# Substitutions in a minibinder against a Bacillota NUDIX hydrolase

The target is a NUDIX hydrolase from Bacillota.

Target sequence: MRMECALMSELIDLYNQDRQSLCRKVDRNAYLFQPNEFMMYVLAILENEEGKFLVTRRSLNKKWAAGAWEMPGGGAKSGETSEEAIQREVKEETNLDVQNGQVVYSYFNEDETRHDNYFVDIYRFKFDFKLSDVTLNAKESIDCKFVSLEELVTMHKDQPFLHFERIMKALQQKK

Starting binder sequence: SANYNRVKAALKKNPDFTAAYETFDEGVFTYDKENRLYYYTEKAAIIYDFKTETVTAITVEEAKELFANKDFDKEAFGDF

The two are predicted to dock like this:
């Protein structure tokens, strides 16, 4: 089991700056991204019918950003489309099944020093769901709640909230 | 990401960082906005500068203060 998880967990596809596959699979944990080589990340804005957003809190046992608030998301696996990746990440992190989301904002990051090269598709899903529909993986996340836009801004000022600036840009899109 | 291996290799090369190297999987880290990694365990703390590829020792107490006050790169995905 541990060997199977290690063998399966880390393959990603590389993309160029035009989001075209380079047709190469690499080990995310071993590959040093070169100029114009990017992996794909996805993020989900999950909005209920009252216009509030689901946010989750990272476990205190996380090595990075423990206890920070965020929205569901992660890196795409090799062979996944953007939509497949976000559906999988939302299912894994919240047990919610989402469909027919729209990418409302995309951006690139390239860093020649850390080789931190990726692009991000931010999805927006609006549907009728309650906190009782959410099941967190307790080892990964310790809390979740619905927040209004104003509460999101206040959270950012008072405590760590990941990807705040990009999420705000995504929420400002009119579509 | 490959950055984990870059930092670990730098620690291995210098015996002054043996404690940090031996506990490297046990610690917590953050990135600042100037391409530095701050990392500490109960026994050791370091700063790694990705631009110069150098490691600096700090005390664990200094690291805890820097974690409490350092504005880390919240736009990163924590890939390490």
């Amino acid at each position: 089991m541990r060997m199977e998880c290690a063998l399966m967990s880390e393959l990603i596809d590389l993309y160029n700056q035009d989001r075209q596959s380079l047709c190469r699979k690499v080990d995310r944990n071993a590959y040093l991204f070169q100029p114009n080589e990017f992996m794909m990340y996805v993020l989900a804005i999950l909005e209920n019918e009252e216009g509030k957003f689901l946010v989750t809190r990272r476990s205190l046992n996380k090595k990075w950003a423990a206890g920070a608030w965020e929205m569901p998301g992660g890196g795409a696996k090799s062979g996944e489309t953007s939509e497949e990746a976000i559906q999988r990440e939302v299912k894994e992190e919240t047990n919610l099944d989402v469909q027919n989301g729209q990418v409302v904002y995309s951006y690139f990051n390239e860093d020649e020093t850390r080789h931190d090269n990726y692009f991000v598709d931010i999805y927006r899903f609006k549907f009728d769901f309650k906190l009782s529909d959410v099941t967190l993986n307790a080892k990964e996340s310790i809390d979740c709640k619905f927040v209004s836009l104003e509460e999101l801004v206040t959270m950012h000022k008072d405590q760590p909230f990941l990807h705040f600036e990009r999420i705000m840009k995504a929420l400002q899109q009119k579509k | 990401s490959a950055n984990y291996n870059r930092v670990k290799a730098a620690l291995k090369k210098n015996p002054d960082f043996t404690a940090a190297y031996e506990t490297f999987d046990e610690g917590v880290f953050t990135y600042d906005k100037e391409n530095r990694l701050y990392y500490y365990t109960e026994k050791a703390a370091i700063i790694y500068d990705f631009k110069t590829e150098t490691v600096t020792a700090i005390t664990v107490e200094e690291a805890k203060e820097l974690f409490a006050n350092k504005d880390f790169d919240k736009e990163a995905f924590g890939d390490f």

All structures and binding outcomes here are computed predictions, with no measurements behind them.

## Design 1: arginine 6 to alanine, tyrosine 31 to histidine, lysine 51 to leucine

The starting binder is the first reference, meaning the best design so far. Its helix residue Arg6 hydrogen-bonds to the backbone of target Thr113, which its loop residue Lys51 grazes, and its strand residue Tyr31 rests against target Arg114.

Predicted binding is greatly reduced. No reliable pose emerges, so a weakened hold on this target loop is only a possible explanation.

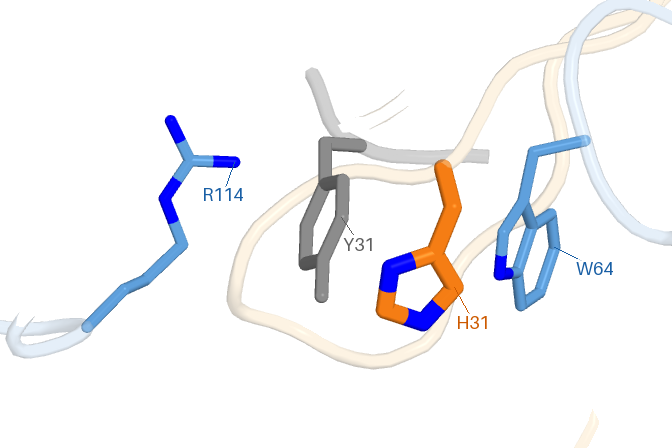
Tyrosine 31 to histidine near target Trp64 and Arg114, with the old side chain gray, the new one orange and target residues blue. In every panel, a dashed line is a polar contact in that particular model; the text follows the consensus of the predictions, so the two can differ.

## Design 2: glutamate 26 to serine, threonine 30 to tryptophan, alanine 76 to methionine

Binder loop residue Glu26 has no lasting contact. Thr30, on the binder's first strand, and Ala76, in its C-terminal loop, brush target Trp64, with Ala76 also near target Arg114, Tyr118 and His163.

This design is predicted to bind more tightly and becomes the reference. Trp30 lies against target Ala65, Pro160 and Leu162, Met76 meets target Arg114, and Ser26 grazes target Lys63. Binder Glu75 and Phe77 gain hydrogen bonds to target Arg166 and Tyr118, respectively. The large indole plausibly covers nonpolar surface beyond threonine's reach, although its contribution is not isolated.

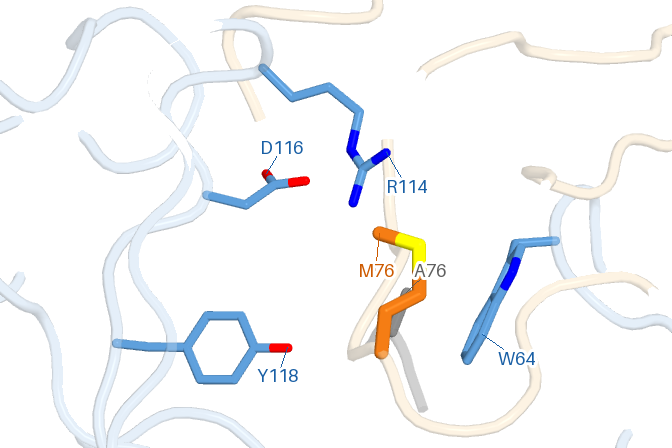
Alanine 76 to methionine beside target Trp64, Arg114, Asp116 and Tyr118.

## Design 3: asparagine 35 to leucine, glutamate 75 to aspartate, phenylalanine 77 to valine

In the binder's loops, Asn35 hydrogen-bonds to target Arg114, and Glu75 to the backbone of target Phe164, Glu165 and Arg166. Phe77 sits among target Tyr41, Tyr118, Val120 and His163.

The calculation strongly disfavors the design and cannot place it with confidence. Aspartate may fall short of the backbone, valine may underfill the aromatic pocket, and leucine cannot make asparagine's side-chain bond.

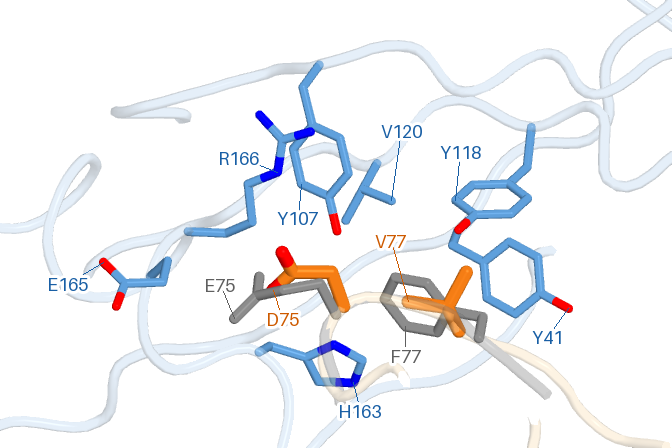
Phenylalanine 77 to valine and glutamate 75 to aspartate, with target Tyr41, Tyr118, His163 and Arg166.

## Design 4: glutamate 75 to histidine, aspartate 79 to valine

Binder Glu75 bonds to the start of the target helix at Phe164, while Asp79, in the same binder loop, forms salt bridges with target Arg28 and Arg58.

The variant is predicted to bind far more weakly, and its placement is uncertain. Both substitutions remove carboxylates, which probably suit the arginines and the exposed backbone amides at a helix start.

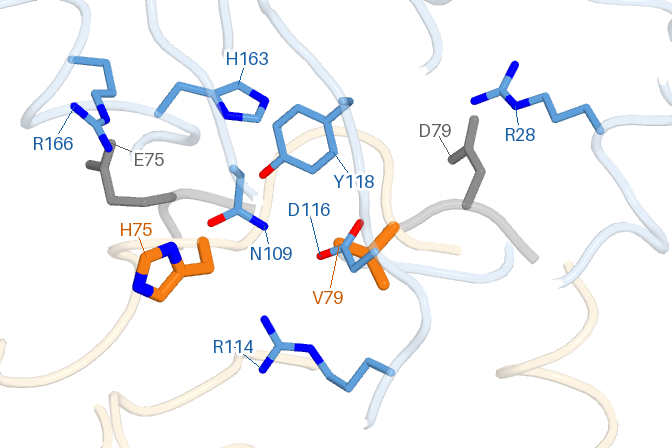
Glutamate 75 to histidine and aspartate 79 to valine, with target Arg28, His163 and Arg166.

## Design 5: phenylalanine 29 to histidine, phenylalanine 77 to histidine

Binder strand residue Phe29 pairs its backbone with target Lys63 and Ala65 and leans on target Lys63 and Trp64. Binder Phe77 occupies the aromatic pocket.

Predicted binding falls sharply. His29 loses the Ala65 bond, whereas His77 keeps the pocket contacts and adds a hydrogen bond to target Tyr107. So much is retained that the penalty may reflect burial of smaller, more polar rings.

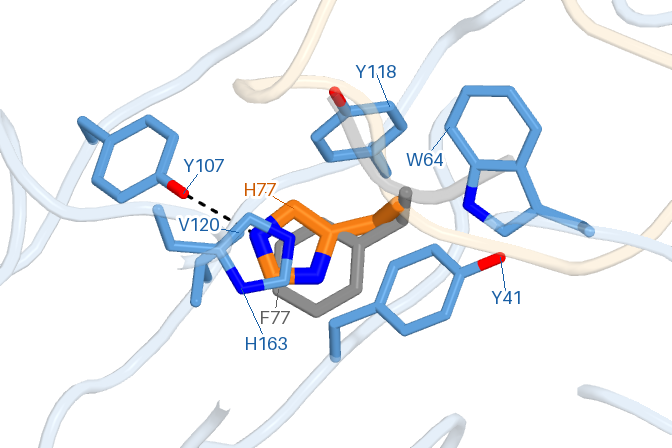
Phenylalanine 77 to histidine among target Tyr41, Tyr107, Tyr118, Val120 and His163.

## Design 6: valine 28 to glutamate, methionine 76 to threonine

On the binder strand, Val28 only skims target Lys62, Lys63 and Ala66. Binder Met76 lies against target Arg114.

Predicted binding is improved, and both substitutions pass into the reference. Glu28 settles against target Ala66, while Thr76 makes only glancing contacts. Glutamate may complement the nearby lysines, but no salt bridge appears, and the contacts do not clearly explain the gain.

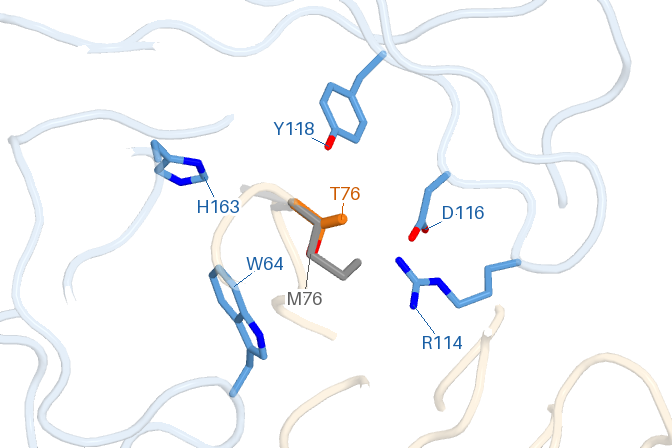
Methionine 76 to threonine near target Trp64, Arg114, Tyr118 and His163.

## Design 7: glutamate 28 to glutamine, aspartate 73 to isoleucine, lysine 74 to histidine

Binder Glu28 touches target Ala66. In the binder's C-terminal loop, Asp73 forms a salt bridge with target Arg114, and Lys74 lies along target Pro160 and Leu162, pairing its backbone with target His163.

Much weaker binding is predicted. Ile73 now meets Pro160, His74 hydrogen-bonds to Arg114, and Gln28 keeps only faint contacts. Loss of the salt bridge and backbone pairing in this rearranged loop probably outweighs the new interactions.

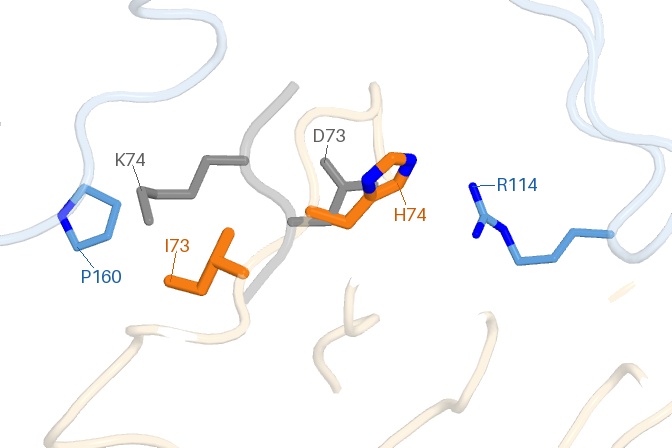
Lysine 74 to histidine and aspartate 73 to isoleucine near target Arg114 and Pro160, with the old binder laid onto the new pose.

## Design 8: asparagine 35 to glycine, lysine 74 to glutamate

Binder Asn35 rests on target Thr113 and Arg114, and binder Lys74 on target Pro160 and Leu162.

The design is predicted to bind more weakly. Gly35 hardly reaches Arg114. Glu74 keeps the backbone pairing with target His163 and hydrogen-bonds to target His156 and the Phe161 backbone. These polar gains apparently do not repay the packing lost at both positions.

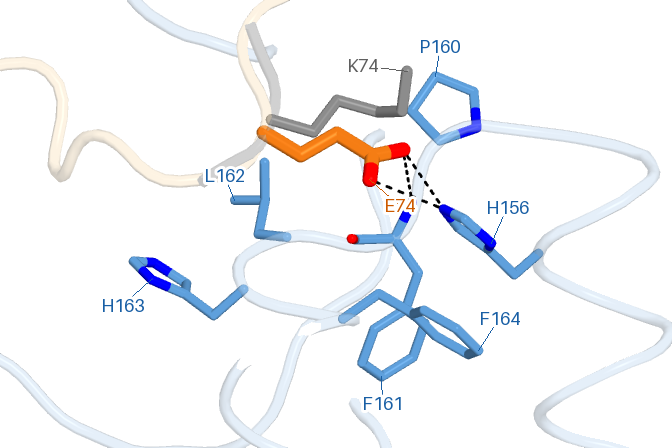
Lysine 74 to glutamate beside target His156, Pro160, Phe161, Leu162 and His163.

## Design 9: glutamate 75 to serine, phenylalanine 77 to valine

In the current reference, Glu75 bonds to the backbone of target Phe164 and Glu165, and the pocket around Phe77 includes target Leu43.

The pair is heavily disfavored by the calculation, which finds no dependable pose. Both replacements are probably too short to maintain these neighboring anchors.

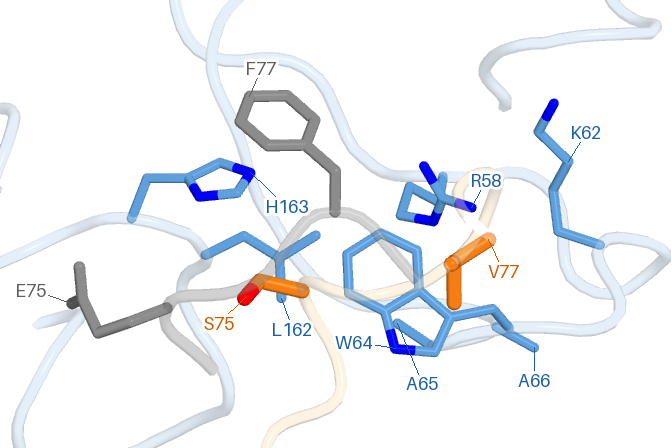
Phenylalanine 77 to valine and glutamate 75 to serine, laid onto the reference pose near target Trp64, Leu162 and His163.

## Design 10: alanine 2 to valine, asparagine 35 to aspartate, aspartate 79 to serine

Ala2, in the binder's first helix, fits against target Ala30 and Leu32. Binder Asn35 contacts target Thr113 and Arg114, and binder Asp79 pairs with target Arg58 while touching target Trp64.

Predicted binding is much reduced. The binder shifts, none of the new residues holds a steady contact, and binder Phe29 loses its bond to target Ala65. Crowding at position 2 or the missing salt bridge could contribute.

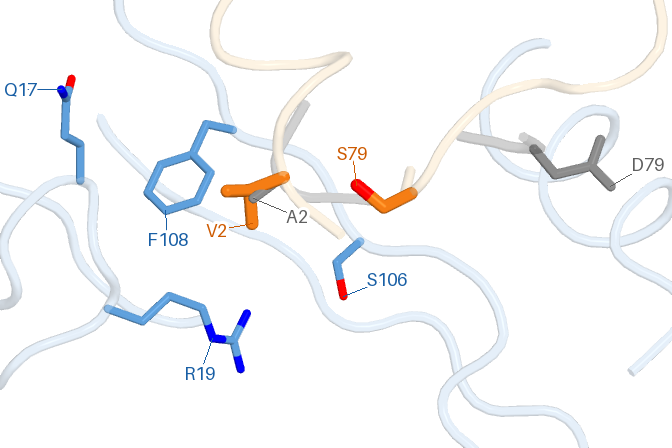
Alanine 2 to valine and aspartate 79 to serine with target Gln17, Arg19, Ser106 and Phe108, the old binder laid onto the new pose.

## Design 11: alanine 2 to leucine, lysine 51 to histidine, aspartate 79 to asparagine

Binder Ala2 adjoins target Ala30 and Leu32, Lys51 grazes target Thr113, and Asp79 bridges to target Arg58.

The calculation indicates far weaker binding, without a trustworthy pose. Leucine may be too bulky, and asparagine keeps aspartate's shape but not its charge, echoing design 10.

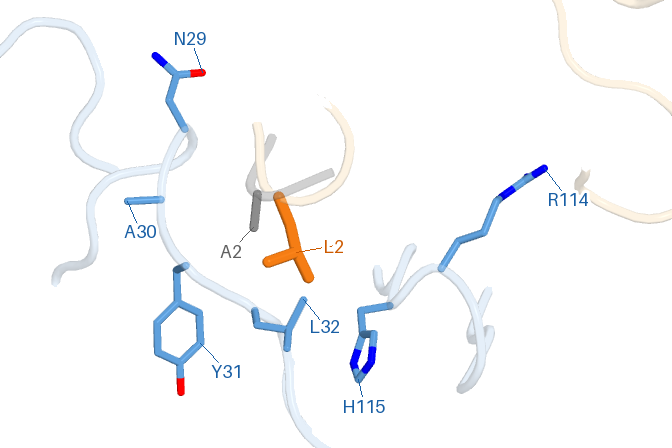
Alanine 2 to leucine, laid onto the reference pose near target Ala30, Tyr31 and Leu32.

## Design 12: phenylalanine 24 to methionine, glutamate 75 to methionine, phenylalanine 80 to histidine

Binder loop residues Phe24 and Phe80 lightly touch target Lys63, and Phe80 also target Asn29. Binder Glu75 caps the target helix.

Predicted binding drops steeply, and no convincing complex forms. Methionine has the length but lacks the capping carboxylate, a likely cause, though either phenylalanine could also support the binder's fold.

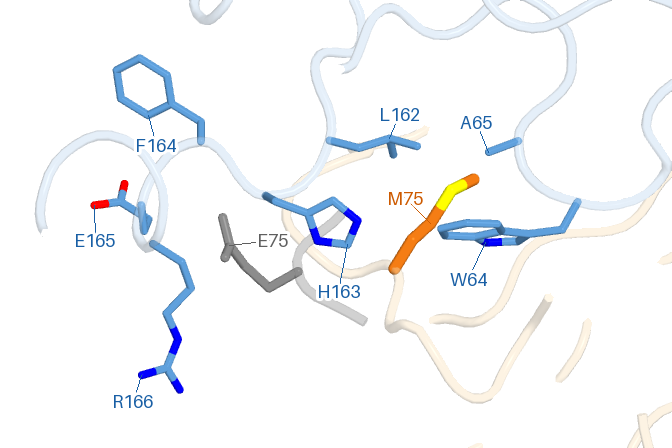
Glutamate 75 to methionine, laid onto the reference pose near target His163, Phe164, Glu165 and Arg166.

## Design 13: asparagine 35 to glutamate, glutamate 75 to aspartate

Binder Asn35 lies on target Thr113 and Arg114, while binder Glu75 reaches the backbone of target Phe164 and Glu165.

This design is predicted to bind much more weakly. Glu35 retains the packing but brings negative charge close to target Asp111. Asp75 trades the helix cap for a salt bridge with target Arg166, and binder Trp30 loses target Ala68 and Pro160. Repulsion and insufficient reach are both plausible causes.

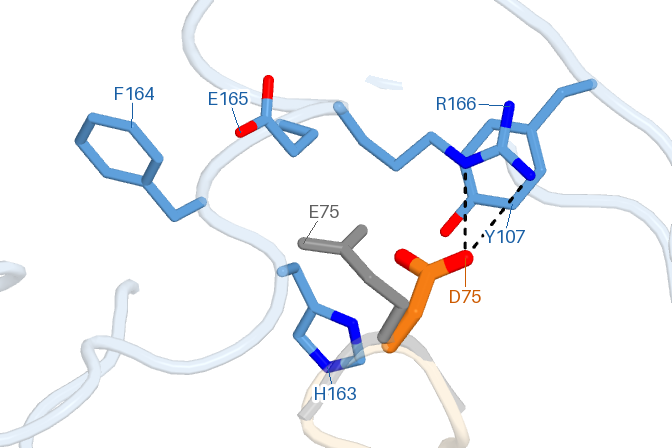
Glutamate 75 to aspartate beside target His163, Phe164, Glu165 and Arg166.

## Design 14: glutamate 28 to valine, threonine 76 to alanine, phenylalanine 77 to proline

Binder Glu28 contacts target Ala66, Thr76 sits loosely at the interface, and Phe77 fills the pocket while its backbone bonds to target Tyr118.

The calculation strongly disfavors the combination. Val28 and Ala76, both starting residues, change local contacts little. Pro77 touches target Tyr41, Asp116 and Tyr118 but loses Leu43, Val120, His163 and the backbone bond. Proline's small ring and missing amide hydrogen make it the likeliest cause.

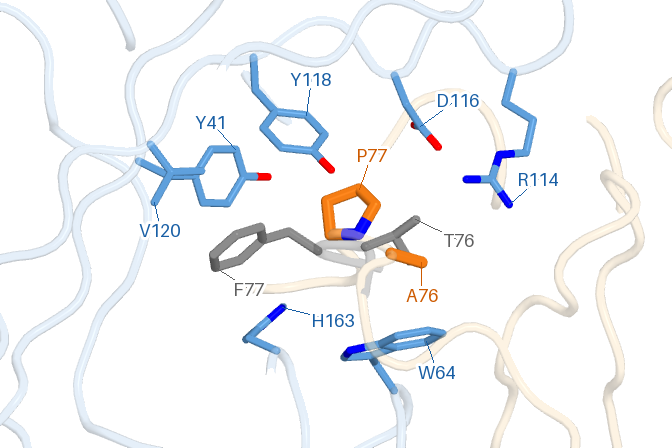
Phenylalanine 77 to proline and threonine 76 to alanine, with target Tyr41, Asp116, Tyr118 and Val120.

## Design 15: glycine 27 to glutamate, phenylalanine 29 to glutamine, tyrosine 31 to glutamate

Just before the binder strand, Gly27 brushes target Lys63. Within it, Phe29 covers target Lys63 and Trp64, and Tyr31 covers target Trp64 and Arg114.

Predicted binding is severely reduced, leaving the pose unresolved. Replacing both rings with polar chains probably strips the packing around Trp64.

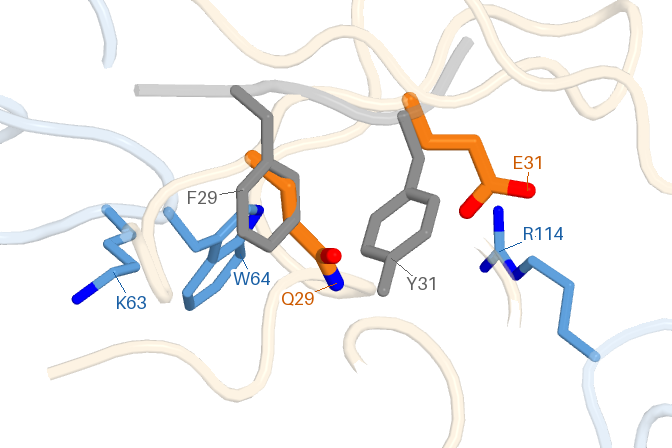
Phenylalanine 29 to glutamine and tyrosine 31 to glutamate, laid onto the reference pose near target Lys63, Trp64 and Arg114.

## Design 16: aspartate 32 to asparagine, phenylalanine 77 to leucine

Binder loop residue Asp32 has marginal contact with target Arg114, whereas binder Phe77 is seated in the pocket.

Far weaker binding is predicted, with no reliable placement. Leucine is hydrophobic but not flat, suggesting that the target's tyrosines and histidine prefer an aromatic partner. The charge lost near Arg114 may also matter.

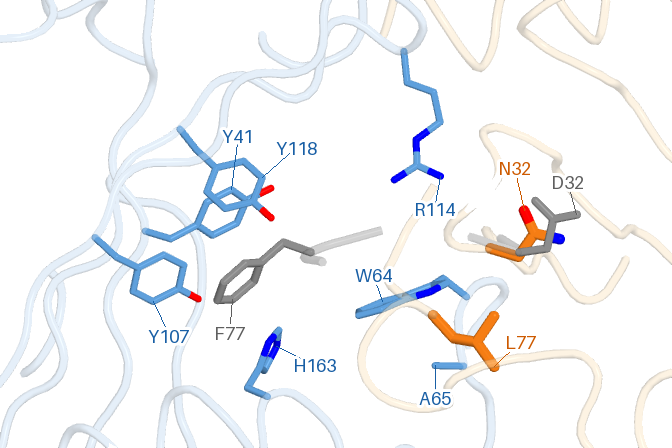
Phenylalanine 77 to leucine and aspartate 32 to asparagine, laid onto the reference pose near target Tyr41, Arg114 and Tyr118.

## Design 17: lysine 51 to leucine, phenylalanine 77 to isoleucine

Binder Lys51 skims target Thr113, and binder Phe77 contacts target Tyr41, Leu43, Tyr118, Val120 and His163.

The design is strongly disfavored by the calculation, and its contacts cannot be assigned. Branched isoleucine probably fits the pocket poorly, although an effect of Leu51 is not excluded.

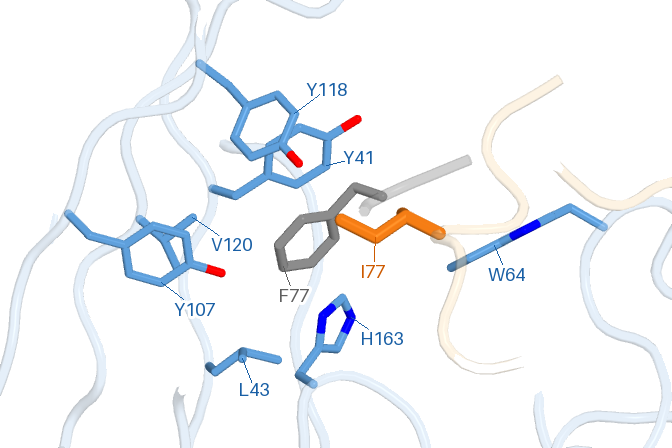
Phenylalanine 77 to isoleucine among target Tyr41, Leu43, Tyr118, Val120 and His163.

## Design 18: aspartate 25 to tyrosine, asparagine 35 to arginine, glutamate 75 to histidine

In the binder's loops, Asp25 bonds through its backbone to target Lys63, Asn35 meets target Thr113 and Arg114, and Glu75 caps the target helix.

The variant is predicted to bind far more weakly and has no well-defined pose. Loss of the cap is again a likely reason, and Arg35 may also repel target Arg114.

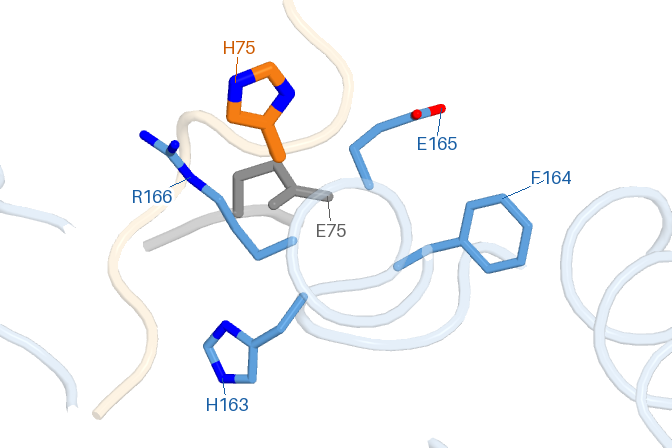
Glutamate 75 to histidine near target His163, Phe164, Glu165 and Arg166.

## The final design and what the predictions favor

Design 6 is the best overall and is predicted to bind much more tightly than the start. It carries glutamate 26 to serine, valine 28 to glutamate, threonine 30 to tryptophan and alanine 76 to threonine.

Final binder sequence: SANYNRVKAALKKNPDFTAAYETFDSGEFWYDKENRLYYYTEKAAIIYDFKTETVTAITVEEAKELFANKDFDKETFGDF

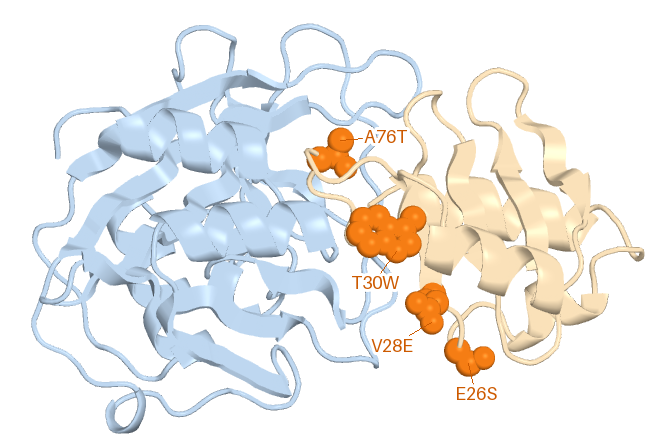
The final complex, with the target pale blue, the binder pale orange and side chains that differ from the start as orange spheres.

Because every design combines substitutions, preferences at single positions are inferences. In the binder's C-terminal loop, the predictions favor phenylalanine at 77 for the pocket around target Tyr41 and Tyr118, and glutamate at 75, whose carboxylate reaches the backbone of target Phe164 and Glu165. They also favor keeping Asp73 and Asp79 opposite target Arg114 and Arg58, and the long chain of Lys74 over target Pro160 and Leu162.

On the binder strand, they favor aromatic residues: Phe29 and Tyr31 around target Trp64, and Trp30 across target Ala65, Ala68, Pro160 and Leu162. Elsewhere in the binder, small Ala2 and neutral Asn35 suit their sites, Glu28 is accommodated, and position 76 needs no large side chain.

The predictions disfavor designs that put aliphatic or polar residues at binder position 77, shorten or neutralize Glu75, remove the aspartates facing target arginines, enlarge Ala2, charge position 35 or make the strand's aromatic positions more polar. In these models, a new hydrogen bond or salt bridge does not compensate for disturbed packing or a lost helix cap.